# Minibinder design against mitochondrial ATP synthase subunit delta

The target was the mitochondrial ATP synthase subunit delta of Mycena citricolor.

Target sequence: MASLRLVASAVRRAPAALSLGKRGYAEASDKIKLSLALPHQSIFSSADVVQVNICAATGDMGILANHVPSVEPLRAGVVEVIESSGSKKWFVSGGFATVHPGNKLTVNVVEAAPLEEFSPEAIRTNLQEALRVAGGNGSEEDKLEARIEADVYEALQHAVASK

Starting binder sequence: PSPEERAEMLEAMAEAYDALADLVEARGPDDPASKEGAKQFLAANLRFHRGELSPEEQEEIMRELAEEFKALQ

The predicted pose of the binder on its target:
């Protein structure tokens, strides 16, 4: 047991130090741990980032530290990863995001590429072809496939124009 | 949709994604089965976001895809 005389004034401070609040303030992070993955590749693996912006089914969302746990289906659109050093934009074709307890975010998508890798001219050409097929007289399977492609190219065209 | 319906749909989507990831790992991303699986997942995703599928229909489709992907590994 600590000495009451010296520790009387220090004990008043030491009981505050004896408080078990060390856990509560030890790592009040302003960062989140991001894992962004494709079925065959990891783009980010538990990376410290400031914010991630996603295109959720209910609308665009920003995920920062202390976001409530959530699972969000993703539309084709931009995932923006904001790091301390800058931001990077990835176009993703769809998937879902899971906000875990403890400032952890997992984003699982089917396809992804850096937004700057896309040619606006190639997007326009592929979009027009997909629209032609989707509106044509082909099989229902071919038209469905073309509609999926057209929706992705439309989202991509919008993303490149808004960059 | 009820919280239970949303949760069941999301669980099925996660299961289908995990099965797709296992299929792609087993066969590679360029294998026709892997490419077709990715297209099927995205087709259901698109239809859901366009309002063409209820959460229950999406759940059913995703559970069927998960089984198909597991069978193709």
């Amino acid at each position: 047991m600590a000495s009451l005389r010296l520790v009387a004034s220090a004990v008043r401070r030491a009981p505050a130090a004896l408080s078990l609040g060390k856990r509560g303030y030890a790592e009040a992070s302003d960062k989140i741990k991001l894992s962004l993955a494709l079925p065959h590749q990891s783009i980010f693996s538990s990376a410290d980032v400031v914010q991630v912006n996603i295109c959720a089914a209910t609308g665009d969302m920003g995920i920062l530290a202390n976001h409530v746990p959530s699972v969000e289906p993703l539309r084709a659109g931009v995932v923006e990863v904001i790091e301390s050093s800058g931001s990077k934009k990835w176009f993703v074709s769809g998937g879902f995001a899971t906000v875990h307890p403890g400032n952890k975010l997992t984003v699982n998508v089917v396809e992804a590429a850096p937004l700057e890798e896309f040619s606006p001219e190639a997007i326009r050409t592929n979009l027009q072809e997909a629209l032609r097929v989707a509106g044509g007289n082909g099989s229902e399977e071919d038209k469905l496939e073309a509609r999926i492609e057209a929706d992705v190219y439309e989202a991509l065209q919008h993303a490149v124009a808004s960059k | 949709p009820s919280p239970e319906e949303r949760a069941e749909m999301l669980e099925a989507m996660a299961e289908a994604y995990d099965a797709l990831a296992d299929l792609v790992e087993a066969r590679g991303p360029d294998d026709p089965a892997s490419k077709e699986g990715a297209k099927q997942f995205l087709a259901a995703n698109l239809r859901f976001h366009r309002g063409e599928l209820s959460p229950e229909e999406q759940e059913e489709i995703m559970r069927e895809l998960a089984e198909e992907f597991k069978a193709l590994q």

All structures and effects on binding described here were computed, so they are plausible estimates and not measurements.

## The surface around target Phe96, Pro39 and Pro73

The first candidate made the changes Ala14Val, Leu42Gly and Glu52Phe in the starting binder, which served as the initial template. Predicted binding was far weaker. In the template, Ala14 lay against target Phe96, Leu42 covered target Ser93, Gly94 and Val110, and Glu52 formed a salt bridge with target Arg147. Glycine removed a nonpolar side chain and phenylalanine removed a charge, but the candidate could not be placed reliably, leaving the cause open.

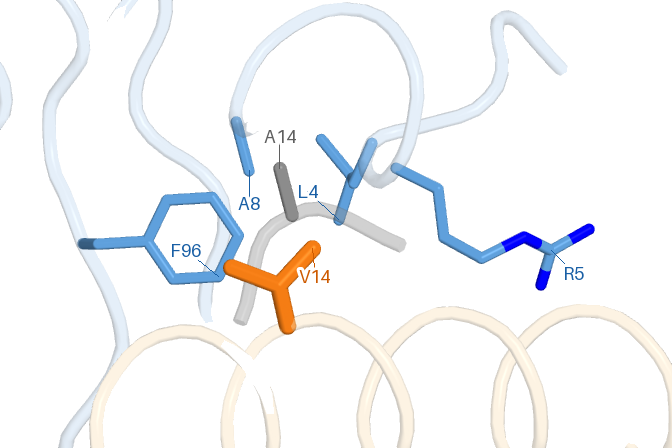
Ala14Val near target Phe96, with the old side chain in gray, the new one in orange and target residues in blue. Each close-up shows one of several predicted models, with close polar atoms joined by dashes; the discussion ignores those that don't recur across predictions.

Ala21Trp, Val24Phe and His49Arg came next, with a strongly negative predicted effect. Binder Ala21 and Val24 had rested on target Pro39, while His49 had fitted against target Ala57, Pro73, Leu74 and Arg75 and hydrogen-bonded to the Leu74 backbone. No dependable arrangement emerged. The larger side chains may not have fitted these sites.

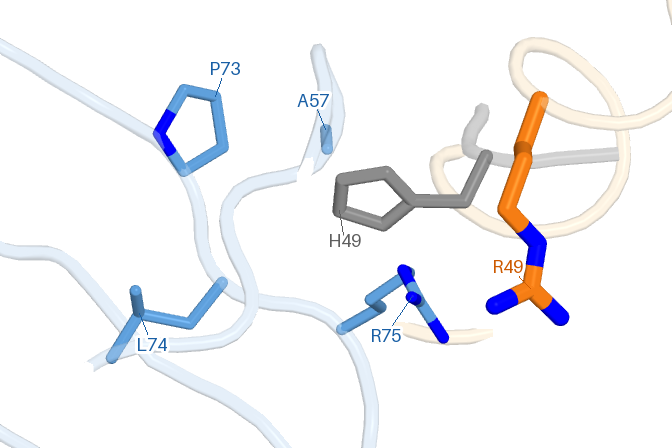
His49Arg beside target Ala57, Pro73, Leu74 and Arg75.

With Arg6Lys, Leu10Phe and Ala21Tyr, predicted binding was much weaker. The template's Arg6 had hydrogen-bonded to the backbone of target Val71 and paired with target Glu72, and its Leu10 had touched target Val71 and Pro73. The new contacts were uncertain. Crowding of target Pro39 by a large residue at binder position 21 was again one possible cause.

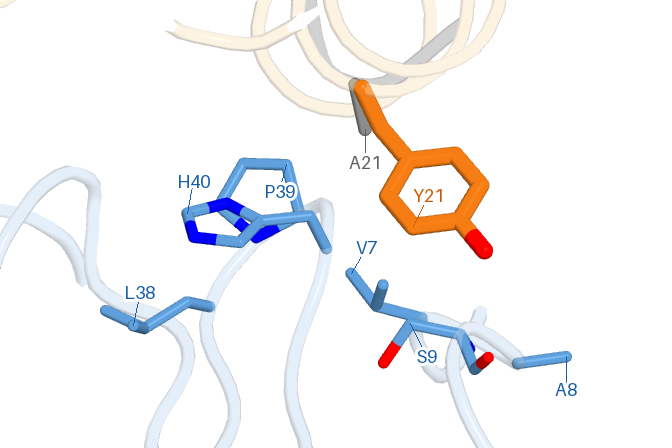
Ala21Tyr near target Leu38, Pro39 and His40.

Combining Tyr17His, His49Gln and Glu52Val had a large negative predicted effect. Binder Tyr17 had hydrogen-bonded to the target backbone at Ala37 and Val109 while lying among target Pro39, Phe96 and Asn108. A shorter histidine might not span that site. However, the His49 ring and Glu52 charge disappeared too, and the modelled complex was too uncertain to separate these losses.

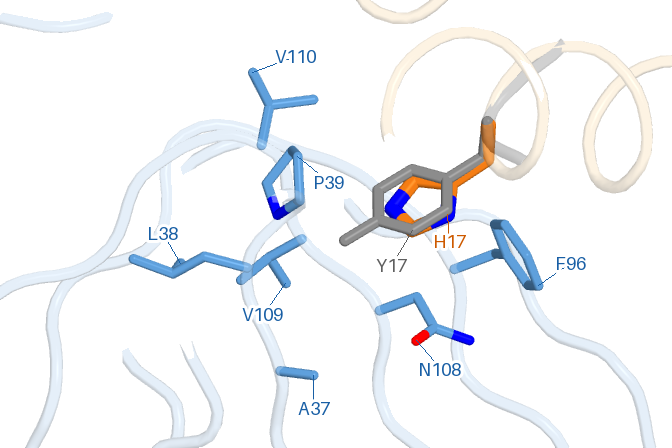
Tyr17His laid onto the template's pose, among target Ala37, Pro39, Phe96 and Val109.

## Along target Val71 to Arg75

Val24Ser, Ala43Thr and Asn45Ser made predicted binding stronger, and this candidate became the template. Ser24 only grazed target Pro39 and His40, where valine had packed, and Ser45 gave up the asparagine's hydrogen bond to the backbone of target Leu74. Thr43, like alanine, hardly reached target Ile148. Elsewhere, binder Leu20 met target Pro39 and binder Asp22 paired with target Arg5, while binder Leu42 and Leu46 lost some packing. This mixed exchange did not clearly explain the gain.

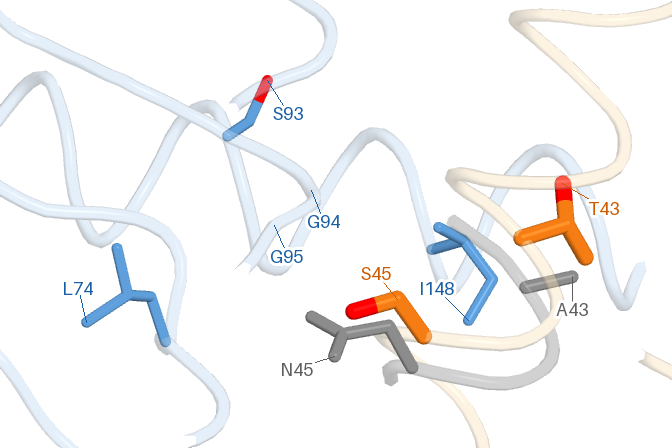
Asn45Ser and Ala43Thr with target Leu74, Gly94, Gly95 and Ile148.

For Met13Phe, Glu25Ser and His49Trp, the predicted effect was sharply negative. Phe13 packed more closely against target Phe96 than methionine had, and position 25 lost only a marginal contact. The binder shifted, however, and Trp49 left the histidine's site at target Leu74 to brush target Val11. The salt bridge to target Arg5 also disappeared. Tryptophan probably could not reproduce the histidine's fit and hydrogen-bond geometry.

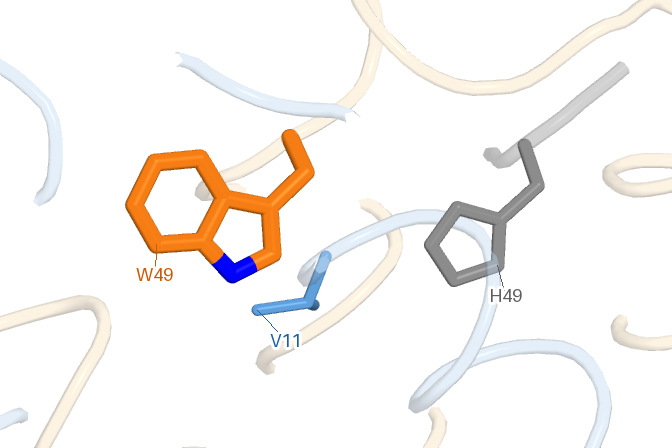
His49Trp near target Val11, with the old binder laid onto the new pose.

The candidate carrying Ala14Ile, Ala38Arg and Phe48Trp had stronger predicted binding and replaced the template. Ile14 kept the contact with target Phe96 using a larger nonpolar side chain. Arg38 lay against target Val110, which alanine had scarcely reached, and Trp48 lightly touched target Ala57 and Pro73, where phenylalanine had held no steady contact. Binder Met13 also settled against target Pro73. Fuller coverage of nonpolar surface was a plausible reason, although no single change could be credited.

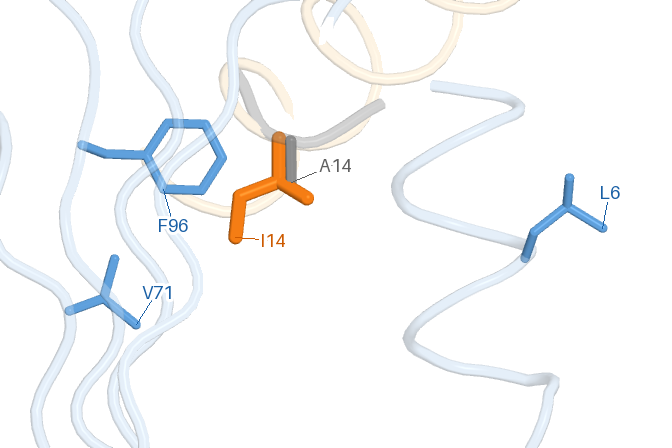
Ala14Ile beside target Leu6, Val71 and Phe96.

Arg6Tyr, Met9Phe and Arg47Gln left predicted binding about the same, so the template stayed. Tyr6 lost the arginine's polar links to target Val71 and Glu72 and, like Phe9, only skimmed target Pro73. Position 47 moved its packing from target Ile148 to Leu144. New contacts of binder Ile14 with target Val71 and binder Thr43 with target Leu144 may have offset the losses.

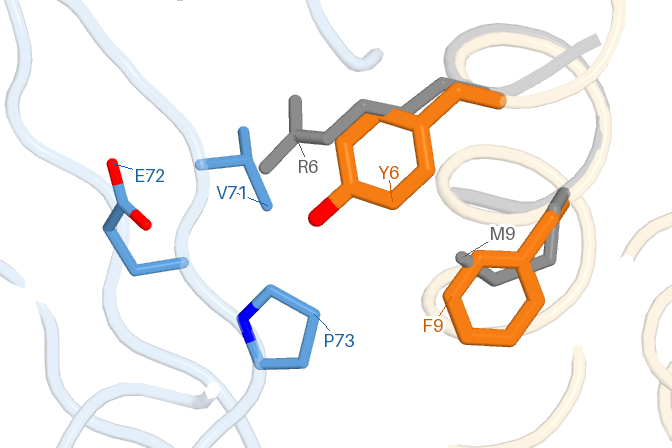
Arg6Tyr and Met9Phe beside target Val71, Glu72 and Pro73.

Asp18Asn, Arg47Gln and His49Phe weakened predicted binding greatly. The binder adopted a different orientation, with Gln47 on target Val110 instead of Ile148 and Asn18 just reaching target Val11. Phe49 had no lasting partner. Phenylalanine lacks the ring nitrogens of histidine, so loss of the hydrogen bond to target Leu74 was a likely contributor.

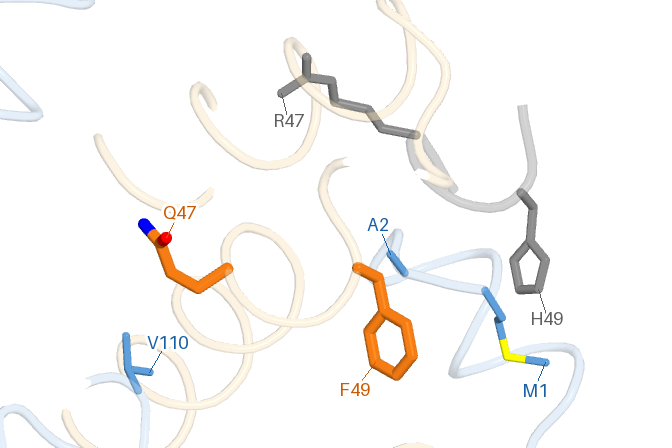
His49Phe and Arg47Gln with target Met1, Ala2 and Val110, the old binder laid onto the new pose.

## Target Val110 and the helix around Ile148

After Met13Ala, Phe41Tyr and Leu46Ile, predicted binding was far weaker. Tyr41 still met target Val110 and Ile46 still met target Ile148, though the leucine's contact with target Val152 was gone. Ala13 could not reach target Pro73 and Phe96 as methionine had. Uncovering those nonpolar rings was a reasonable explanation, but it was not tested alone.

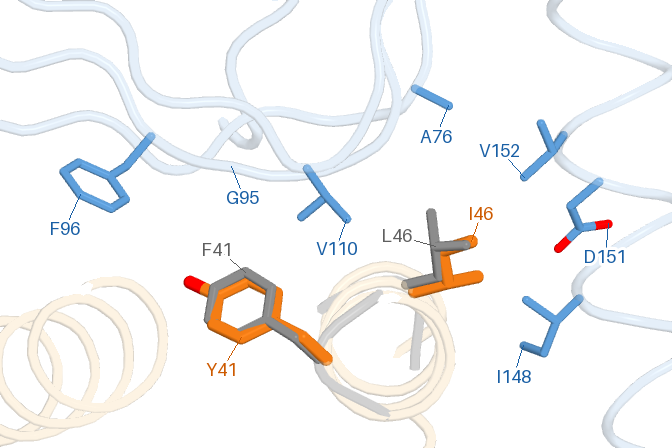
Leu46Ile and Phe41Tyr with target Val110, Ile148 and Val152.

Ala21Glu, Trp48Tyr and Glu52Arg together had a strongly negative predicted effect, and no reliable complex was obtained. In the template, Trp48 and Glu52 made only glancing contacts, whereas Ala21 sat against target Pro39. A longer, charged side chain may have suited that proline poorly, and Arg52 may have been repelled by target Arg147.

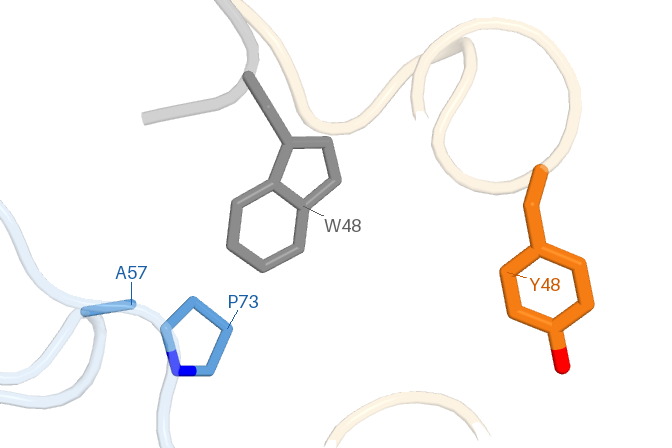
Trp48Tyr laid onto the template's pose, near target Ala57 and Pro73.

Another candidate carried Asp18Asn, His49Leu and Arg50Lys, and its predicted binding was much weaker. The binder docked differently, with Leu49 on target Val11, away from the histidine's site. Lys50 kept a positive charge but not the arginine's salt bridge to target Asp151, and position 18 stayed out of contact. The result suggested again that nonpolar bulk could not stand in for His49.

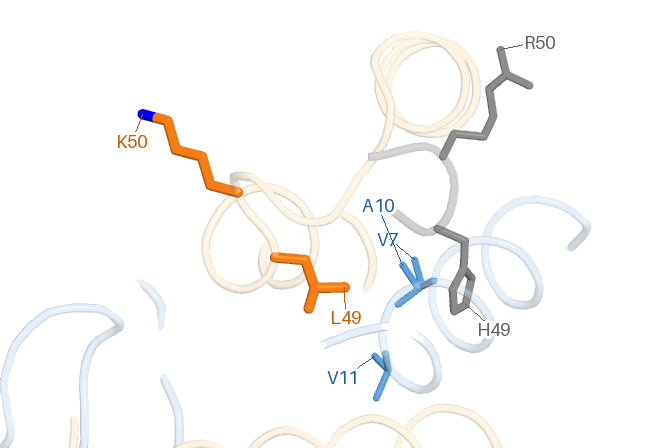
His49Leu and Arg50Lys near target Val7, Ala10 and Val11, with the old binder laid onto the new pose.

The predicted effect of Asp22Ser, Arg38Phe and Leu42Met was large and negative. Phe38 kept the contact with target Val110 and added Pro39, Met42 kept target Ser93 and added Gly94, and position 22 had no steady partner before or after. Binder Leu20 came off target Pro39, and binder Arg50 stopped packing against target Arg147. These modest differences did not account for the size of the drop.

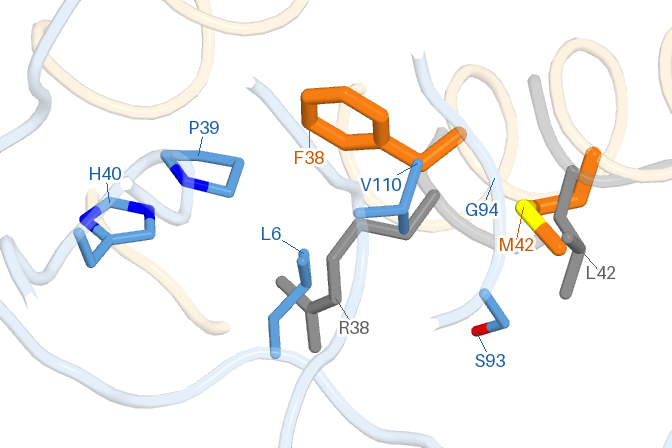
Arg38Phe and Leu42Met with target Pro39, Ser93, Gly94 and Val110.

Glu25Trp, Arg50Tyr and Glu52Ser gave far weaker predicted binding, with no trustworthy placement of the binder. Glu25 had made no steady contact and Glu52 only faint ones. Arg50 had paired with target Asp151, despite lying close to the like charge of target Arg147. Tyrosine could not supply that salt bridge, which may have mattered.

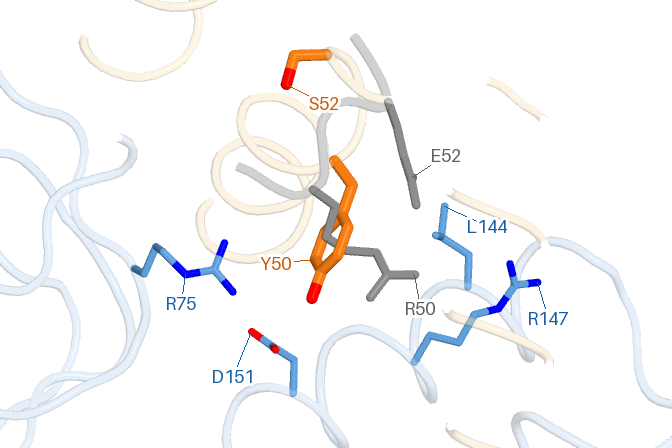
Arg50Tyr and Glu52Ser near target Arg75, Leu144, Arg147 and Asp151.

## The target loop at Ser93 and Gly94

With Lys39Arg, Ser45Leu and Leu46Gly, the predicted effect was positive, and all three changes entered the template. Arg39 preserved the salt bridge to target Glu145. Leu45 lay against target Gly94, whereas serine had made only light contacts nearby, and Gly46 gave up the packing on target Ile148 and Val152. Binder Leu42 regained target Gly94 and Val110, and binder Tyr17 also reached that valine. Because glycine leaves its backbone exposed, the target loop may have offered a close seat for the binder's leucines.

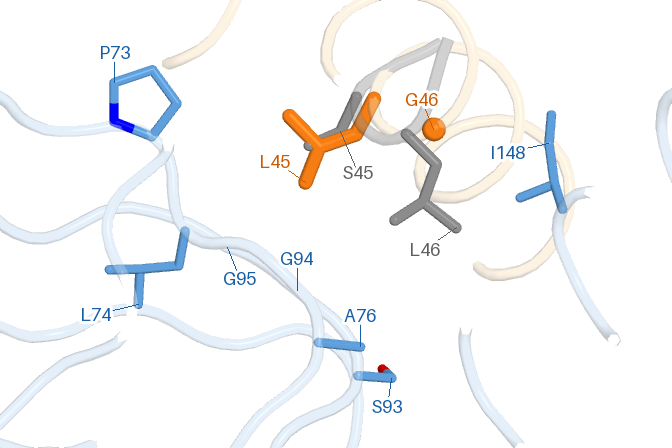
Ser45Leu and Leu46Gly with target Leu74, Ser93, Gly94 and Ile148.

Arg6Met, Phe41Gln and Leu42Phe made predicted binding much weaker. Met6 lost the hydrogen bond to target Val71, while Gln41 stayed on target Val110. Phe42 kept target Ser93 but exchanged Gly94 and Val110 for Ile148, Glu149 and Val152 on the target helix. Binder Met13 and Tyr17 also lost some packing, suggesting that the disturbance spread across the interface.

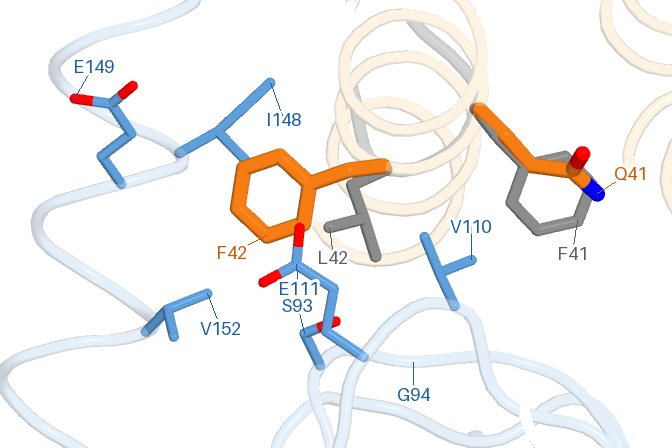
Leu42Phe and Phe41Gln among target Ser93, Val110, Ile148 and Val152.

Introducing Thr43Leu, Gly46Leu and His49Phe had a strongly negative predicted effect. Leu43 packed against target Ile148, which threonine had only brushed, but the binder sat differently and neither Leu46 nor Phe49 held a contact. As with the earlier His49Phe candidate, losing the histidine's anchorage at target Leu74 was the likeliest explanation.

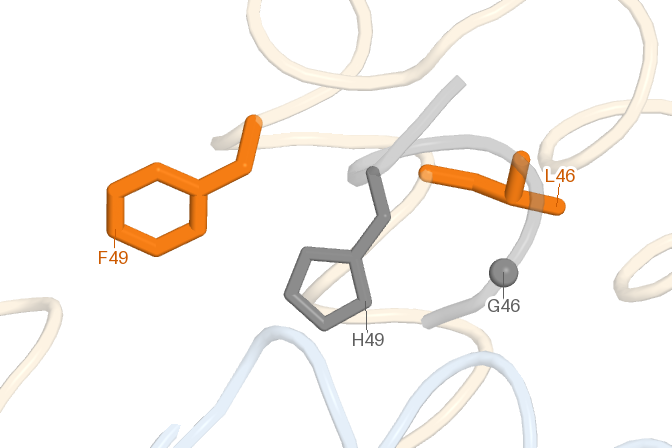
His49Phe and Gly46Leu, with the old binder laid onto the new pose.

## The target backbone at Ala37 and Val109

Predicted binding for Tyr17Arg, Arg38Lys and Glu52Asp was weaker than for the template. Arg17 retained the backbone hydrogen bonds to target Ala37 and Val109 but lost the tyrosine's packing against target Val109 and Val110. Lys38 stayed on target Val110 without the arginine's salt bridge to target Glu111, and position 52 remained peripheral. A new contact between binder Leu20 and target Val110 apparently did not compensate.

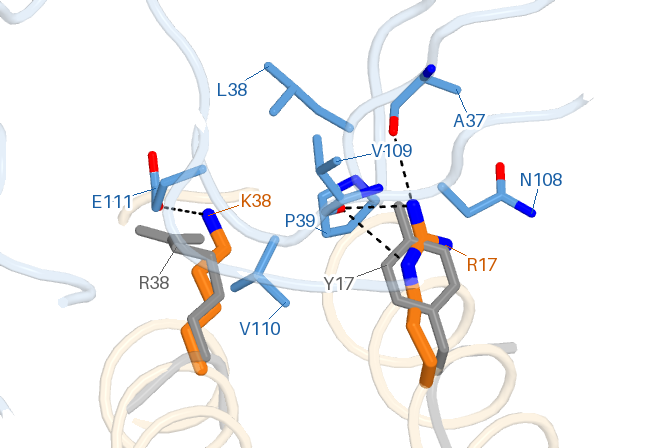
Tyr17Arg and Arg38Lys with target Ala37, Val109, Val110 and Glu111.

Tyr17Phe, Leu42Met and Gly46Met had a negative predicted effect. Phe17 showed the reverse of Arg17, keeping the tyrosine's packing but, without a hydroxyl, losing its hydrogen bonds. Met42 lost target Val110, Met46 gained packing on target Ile148, and binder Arg50 no longer rested against target Arg147. Together, the two candidates suggested that tyrosine served through both ring and hydroxyl, although neither isolated position 17.

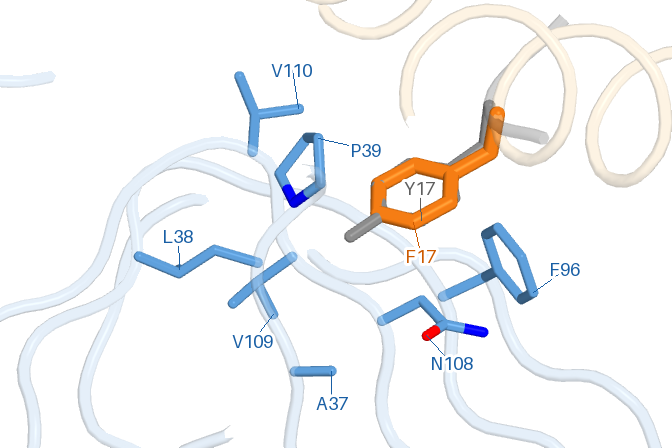
Tyr17Phe among target Ala37, Pro39, Phe96, Asn108 and Val109.

## The whole interface

The best design carried Ala14Ile, Val24Ser, Ala38Arg, Lys39Arg, Ala43Thr, Asn45Leu (by way of serine), Leu46Gly and Phe48Trp. Its predicted binding was far stronger than that of the starting binder, and its interface was modelled with confidence.

Final binder sequence: PSPEERAEMLEAMIEAYDALADLSEARGPDDPASKEGRRQFLTALGRWHRGELSPEEQEEIMRELAEEFKALQ

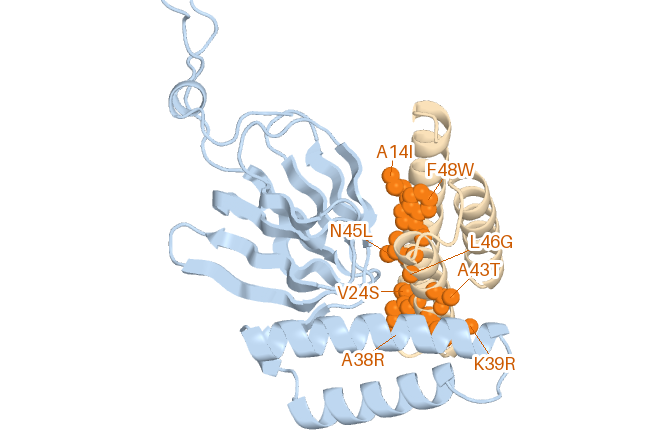
The final complex, with the target in pale blue, the binder in pale orange and side chains that differ from the start as orange spheres.

The predictions favored a binder with two rings that both packed against the target and hydrogen-bonded to its backbone: Tyr17 at target Ala37 and Val109, and His49 at target Leu74. Around these they favored nonpolar coverage. On the binder's first helix, Leu10, Met13 and Ile14 covered target Val71, Pro73 and Phe96, while Leu20 and a small Ala21 met target Pro39. On the second, Phe41, Leu42 and Leu45 covered target Ser93, Gly94 and Val110. Binder arginines at 38, 39 and 50 paired with target Glu111, Glu145 and Asp151, respectively. The polar contacts of binder Arg6 and the side chain at 46 appeared dispensable when other contacts were gained.

The predictions disfavored every candidate that replaced binder His49, Tyr17, Leu42 or Arg50, enlarged Ala21, or shortened Met13. Since changes always came in groups, these preferences remained inferences, and the best supported was to keep histidine at position 49.